An antibody approaching this site on FixK, a transcriptional regulator from Chryseobacterium, faces a chemically mixed surface. Exposed strands carry acidic and basic side chains beside aliphatic ones, with helices and loops at their margins. The binder must cover the nonpolar patches while compensating any charges it takes out of water.

The target sequence is: MIIEEALVSFGAEIKEYKAGEIIFREGEFSTFYYQIKEGQIKLNNYTEDGKEFIQNIFSNGHSFGESLLFVDRPYPMNATAIKDSYILRLPKSNFFKSDQGKPGSLPECLSVYGRKNVL

The starting antibody Fv is: VH: QVQLVQSGAEVKKPGASVKVSCKASGYTLIDYYINWVRQAPGQGLEWMGNIDPYDGKTNYNEKFKNRVTMTRDTSTSTVYMELSSLRSEDTAVYYCARMEAGYFDYWGQGTLVTVSS VL: DIVMTQSPDSLAVSLGERATINCKSSQSLLNKLLNLLYLTWYQQKPGQPPKLLIYWASTRASGVPDRFSGSGSGTDFTLTISSLQAEDVAVYYCQNTVQLPYTFGGGTKVEIK

A model of the two together, with the target as the first chain:
């Protein structure tokens, strides 16, 4: 997770998602860094017969899907709001602009705090 | 080098519709909300609504909710605003603007729509 | 809806003198989630789109001269031009973006006396 003031300084905005709304879908390529300001997010898939599998549930302060920012691969699962949630999102290009030779860049902040290798 | 380039001026009759385009360049369209603002001659600024080009979700000013539709075409980096059932009081310059964290940092050049009765 | 009220409607100021524009909102413009004031100032010259001047109440946009400053809190905001220049003749608008709909003030026309 990244300090919210840093995210805002690089242009992060808050977007509200109602319970059940999808933040990103399986098969999409990463476009934003996402971090939960307030709320609860599940990472989920569906089987061919429509059964839901939930891999993770995250709450306030946690990032999700950020590992895909560093690779050119699509999301392997959906991110869905469990309840009404306020999500900080930062365009991928702005996330990496912070990395232009400066200590304390947003990518470096993630590595220092030991972010998960899983979406 | 961020630019928002809008379609040209339009003259319409009452009851018609108008569709204004706003083409983004110098950045990735889906990264930012696009807002639409209009300005009648000699008047102030009026927010009409916005669209998130990432997912197509819209918010409309209630004043226009039944007459306005905002869409996007990500393959051409373009958003559109369509206003229907035009009246003479809809004569205005229409602007698109990109939203950063709580403010509009880049504006299109404006599109004059004239509704003559 | 948040009502944005600007004063004065027009202002005539001698070159090199201070111009002061006020904006009052009917509700707080504090974004409580980010602890930032979502109040923006725009400059608009005849025949041109609005141009960003000040955001988050007091942060100067890139390329905006130091003579422009914004201040205020909660519901009362001020745009100050410390030493008016000829190119500052324009209409100035404040804007709420703390909640929908995003509302503008009525504008303040600044002219040289």
């Amino acid at each position: 997770m990244i300090i919210e003031e840093a995210l805002v300084s690089f242009g992060a905005e808050i977007k509200e998602y109602k319970a059940g709304e999808i933040i990103f879908r399986e098969g999409e390529f990463s476009t934003f860094y996402y971090q939960i300001k307030e709320g609860q997010i599940k990472l989920n898939n569906y089987t061919e017969d429509g059964k839901e599998f939930i891999q993770n549930i995250f709450s306030n302060g946690h990032s999700f899907g950020e590992s895909l920012l560093f690779v050119d691969r699509p999301y392997p699962m959906n991110a869905t709001a469990i309840k009404d949630s306020y999500i900080l999102r930062l365009p991928k290009s702005n996330f990496f602009k912070s990395d232009q030779g400066k200590p304390g860049s947003l990518p470096e902040c993630l590595s220092v705090y030991g972010r998960k290798n899983v979406l | 080098q961020v630019q928002l380039v809008q379609s040209g001026a339009e003259v319409k009759k009452p009851g018609a519709s108008v569709k204004v385009s706003c083409k983004a360049s110098g950045y990735t369209l889906i990264d930012y909300y696009i807002n639409w603002v209009r300005q009648a001659p000699g008047q102030g600024l009026e927010w009409m609504g916005n669209i998130d080009p990432y997912d197509g979700k819209t918010n409309y000013n209630e004043k226009f909710k039944n007459r306005v539709t905002m869409t996007r075409d990500t393959s051409t980096s373009t958003v559109y605003m369509e206003l229907s059932s035009l009246r003479s009081e809809d004569t205005a310059v229409y602007y698109c603007a990109r939203m950063e964290a709580g403010y509009f940092d880049y504006w299109g050049q404006g599109t004059l729509v004239t509704v003559s009765s | 809806d948040i009502v944005m009220t600007q004063s004065p409607d027009s202002l005539a100021v001698s070159l090199g003198e201070r111009a002061t524009i006020n904006c009052k909102s009917s509700q707080s413009l504090l974004n409580k989630l980010l602890n930032l004031l979502y109040l923006t100032w725009y400059q608009q010259k005849p025949g041109q789109p609005p141009k960003l001047l000040i955001y988050w109440a007091s942060t100067r946009a890139s390329g905006v001269p130091d003579r422009f400053s914004g201040s205020g809190s909660g519901t009362d905001f001020t745009l100050t031009i410390s030493s008016l220049q000829a190119e500052d003749v324009a209409v100035y608008y404040c804007q709420n973006t703390v909640q929908l709909p995003y509302t503008f003030g009525g504008g303040t026309k600044v002219e040289i006396k």

Residues are numbered sequentially along each chain, not by an antibody convention. All structures and changes in binding described here come from computation, not experiment.

In the starting model, heavy-chain D52 and D55 pair with target K15, and D52 also with target R89, while the light chain covers a nonpolar patch around target V8 and I14. Each candidate is compared with the parent sequence, the best design up to that point.

## Light-chain L34K

With L34K in place, the target is predicted to be engaged far worse than by the parent sequence. The leucine, in CDR-L1, rests against target V8 and I14, whereas the lysine variant yields no reliable bound structure. A plausible cause is the cost of pressing a charge against two hydrocarbon side chains. Leucine stays.

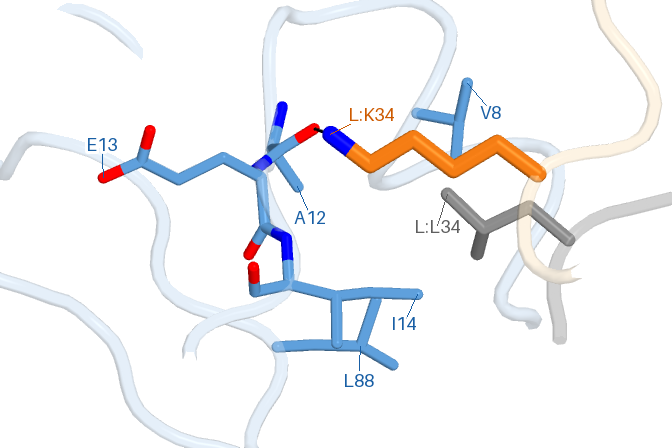
Light-chain L34K near target V8, I14 and L88, with the old side chain gray, the new one orange and target residues blue. Only one of the repeated predictions is pictured each time, with dashes for its possible hydrogen bonds; only those that persist from model to model count as bonds in the text.

## Heavy-chain A101L

Against the target, the A101L form is expected to perform far worse than the parent sequence. This CDR-H3 alanine lies against target G11, and with leucine the complex cannot be modelled with confidence. Glycine lets a partner come right up to the backbone, so there is probably no room for a branched side chain. The mutation is discarded.

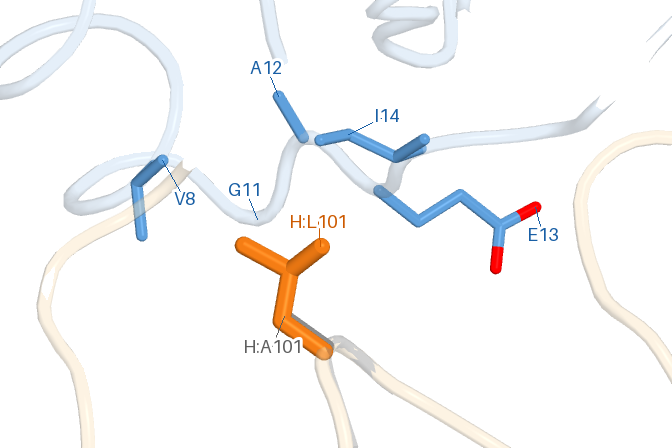
Heavy-chain A101L, laid onto the earlier design's pose, beside target G11, A12 and E13.

## Light-chain N31H

With N31H, the binder is predicted to hold the target more tightly. The CDR-L1 asparagine makes no persistent contact, while histidine just reaches target I14. Its ring may extend the cover over the nonpolar patch, although so light a touch is only a partial explanation. N31H joins the parent sequence.

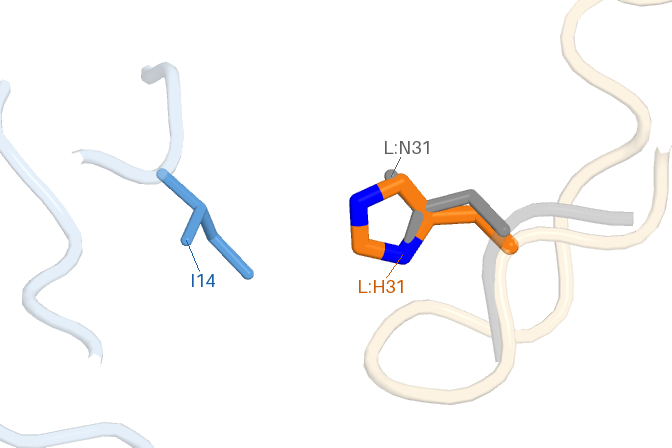
Light-chain N31H beside target I14.

## Heavy-chain K57Q

Judged against the parent sequence, K57Q confers essentially no change in computed binding. The CDR-H2 lysine forms a salt bridge with target E21 but also sits near the like charge of target K15. Glutamine gives up both and hydrogen-bonds to K15, so gains and losses may cancel. Lysine is retained.

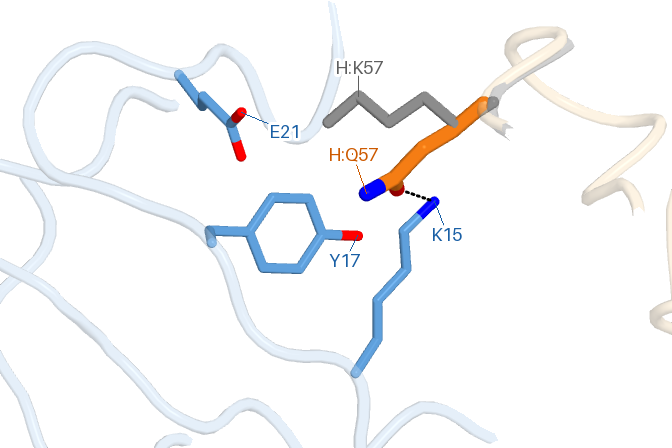
Heavy-chain K57Q among target K15, Y17 and E21.

## Heavy-chain E100T

Once E100T is in place, the target is engaged better in the model than by the parent sequence. The CDR-H3 glutamate lies against target G11, which threonine only grazes, so added contact cannot explain the gain. Removing a carboxylate with no charged partner may lower the cost of shedding water. E100T is carried forward.

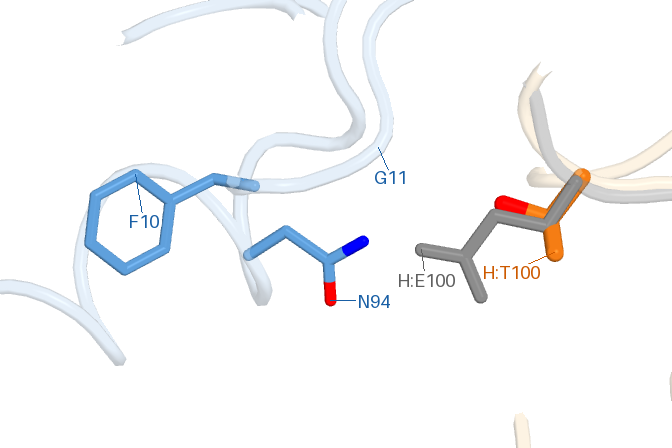
Heavy-chain E100T near target F10, G11 and N94.

## Heavy-chain M99R

The M99R form is predicted to perform better against the target than the parent sequence. Methionine at this CDR-H3 position has no stable contact, whereas arginine lies along target E13 and forms a salt bridge with it. The heavy-chain G102 backbone gains a hydrogen bond to E13, heavy-chain Y33 loses its packing there, and heavy-chain Y32 settles against target P91. The long cationic side chain seems to supply a countercharge and help organize the loop around the glutamate. M99R is adopted.

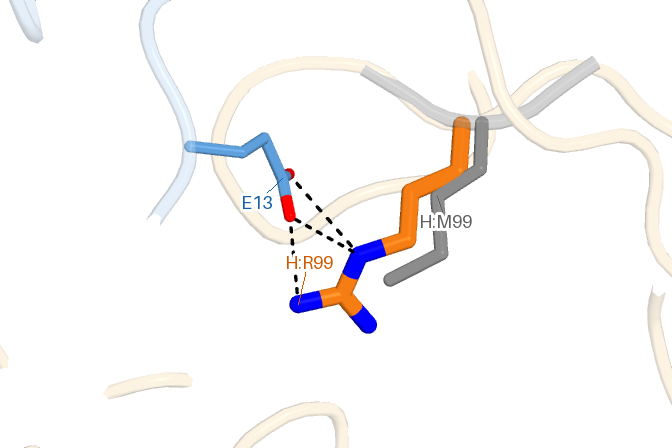
Heavy-chain M99R beside target E13.

## Light-chain Y38F

With Y38F, the modelled binder appears to bind the target about as tightly. The CDR-L1 tyrosine only brushes target V8, and phenylalanine makes no lasting contact. The hydroxyl seems to contribute little, and the parent sequence stands.

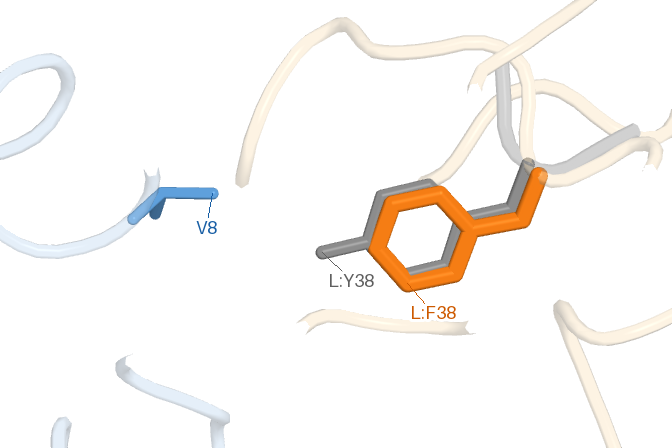
Light-chain Y38F near target V8.

## Heavy-chain Y33H

Relative to the parent sequence, Y33H leaves predicted binding about the same. The CDR-H1 tyrosine now makes only glancing contact with target K15 and R89, and histidine keeps just the touch on R89. Neither ring appears to bear much load, and tyrosine remains.

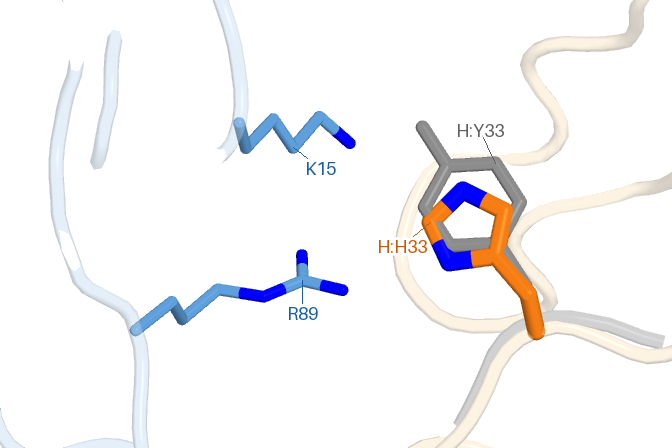
Heavy-chain Y33H near target K15 and R89.

## Heavy-chain R99H

With R99H in place, predicted engagement of the target is worse than for the parent sequence. Histidine scarcely reaches target E13, and both the salt bridge and the heavy-chain G102 hydrogen bond disappear. Shorter and mostly neutral, it probably cannot stand in for arginine, which is kept.

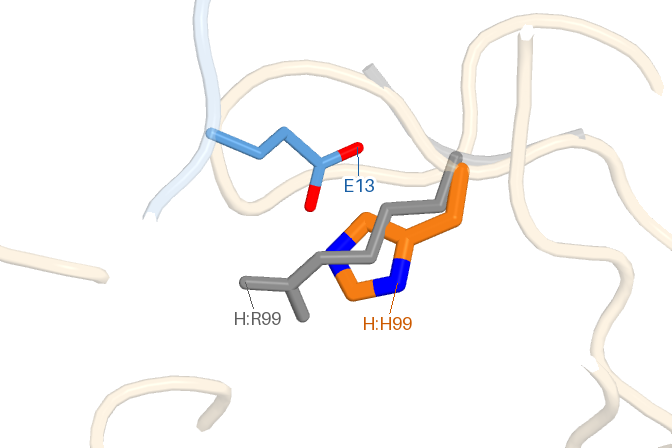
Heavy-chain R99H beside target E13.

## Heavy-chain K57N

Against the target, the K57N form is computed to perform on a par with the parent sequence. In the current model the lysine merely skims target E16, and asparagine skims target K15 instead. Together with the glutamine result, this suggests a peripheral position whose charge is dispensable. The mutation is not taken up.

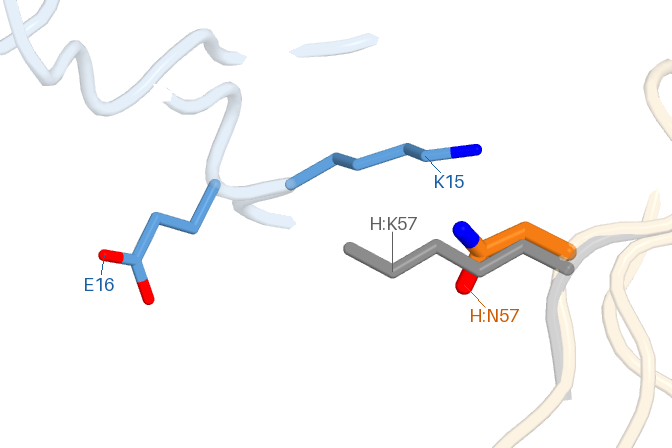
Heavy-chain K57N near target K15 and E16.

## Heavy-chain T28S

With T28S, the binder is expected to bind the target just as tightly. Neither threonine nor serine at this CDR-H1 position keeps contact with the target, so the lost methyl group presumably goes unnoticed. Threonine stays.

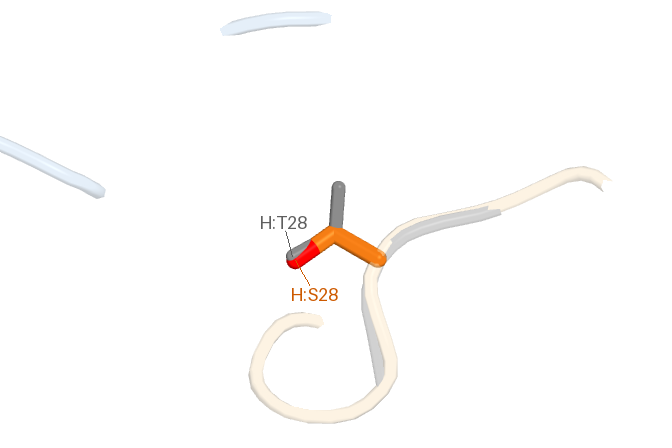
Heavy-chain T28S, with no target residue close enough to be drawn.

## Heavy-chain R99D

Judged against the parent sequence, R99D confers greatly diminished binding in the prediction. Aspartate makes no sustained contact, so the salt bridge to target E13 is lost, along with the heavy-chain G102 hydrogen bond. Heavy-chain Y33 returns to E13 without making up the deficit. Repulsion between the carboxylates likely explains why the penalty exceeds that of histidine. Arginine is retained.

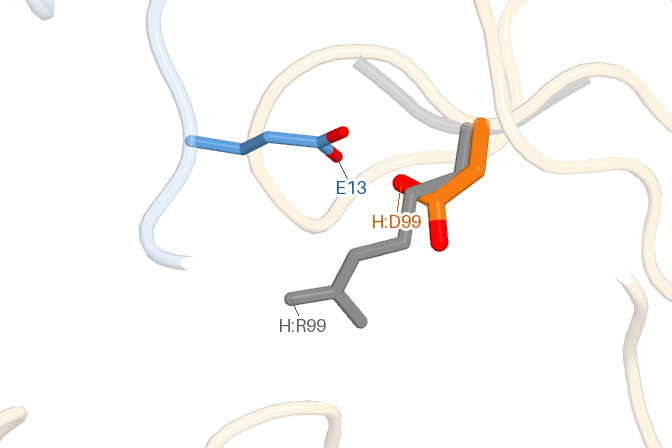
Heavy-chain R99D near target E13.

## Heavy-chain A101G

With A101G in place, the target is predicted to be engaged about as well as by the parent sequence. Alanine sits against target G11 and now also hydrogen-bonds through its backbone to target E13. Glycine keeps that bond and trades the packing for a hydrogen bond between its backbone and that of G11. Set beside the leucine result, this suggests that small size matters more than the methyl group. Alanine remains.

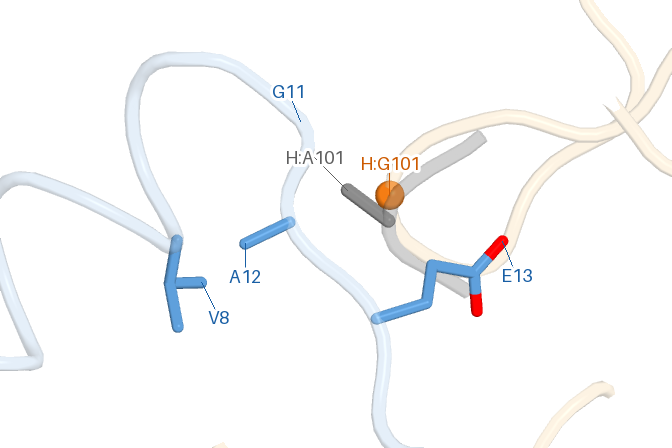
Heavy-chain A101G beside target G11, A12 and E13.

## Heavy-chain R99N

The R99N form is modelled as performing worse against the target than the parent sequence. Asparagine holds no contact with target E13, and the heavy-chain G102 hydrogen bond again vanishes. Polarity alone seems insufficient without arginine's reach and charge, so the parent sequence is unchanged.

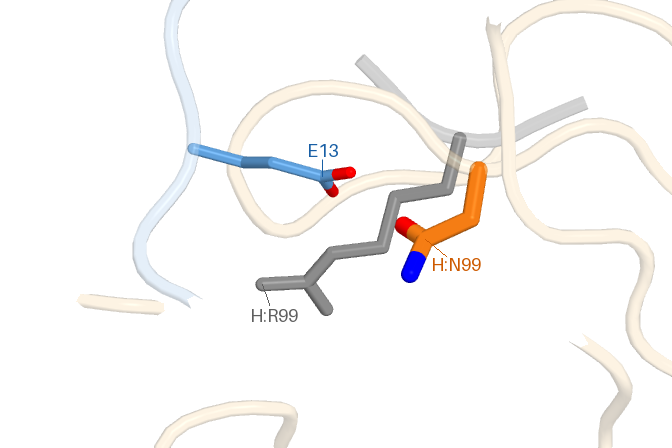
Heavy-chain R99N near target E13.

## The resulting interface

The best design combines light-chain N31H with heavy-chain E100T/M99R. It is predicted to bind far better than the starting antibody, with a confidently modelled interface.

Its sequence is: VH: QVQLVQSGAEVKKPGASVKVSCKASGYTLIDYYINWVRQAPGQGLEWMGNIDPYDGKTNYNEKFKNRVTMTRDTSTSTVYMELSSLRSEDTAVYYCARRTAGYFDYWGQGTLVTVSS VL: DIVMTQSPDSLAVSLGERATINCKSSQSLLHKLLNLLYLTWYQQKPGQPPKLLIYWASTRASGVPDRFSGSGSGTDFTLTISSLQAEDVAVYYCQNTVQLPYTFGGGTKVEIK

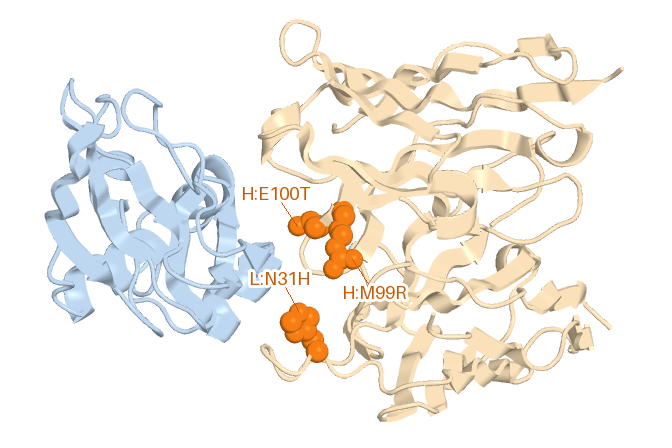
The final complex, with the target pale blue, the binder pale orange and side chains that differ from the start as orange spheres.

The predictions favor a long, positive side chain at heavy-chain 99, where arginine pairs with target E13, supported by backbone hydrogen bonds from heavy-chain 101 and 102. Near target G11, they favor alanine or glycine at heavy-chain 101 and threonine over glutamate at heavy-chain 100. The target's V8 and I14 patch suits leucine at light-chain 34, with histidine at light-chain 31 alongside.

Other contacts persist but are untested by mutation. Light-chain L33 and W56 lie on the same patch, heavy-chain D52 and D55 meet the basic target residues, and heavy-chain Y54 and Y32 hydrogen-bond to target E28 and N94 respectively. Heavy-chain 28, 33 and 57 and light-chain 38 tolerate the substitutions tried without predicted benefit. The models argue against lysine at light-chain 34, bulk at heavy-chain 101, and a short neutral or, above all, acidic side chain at heavy-chain 99.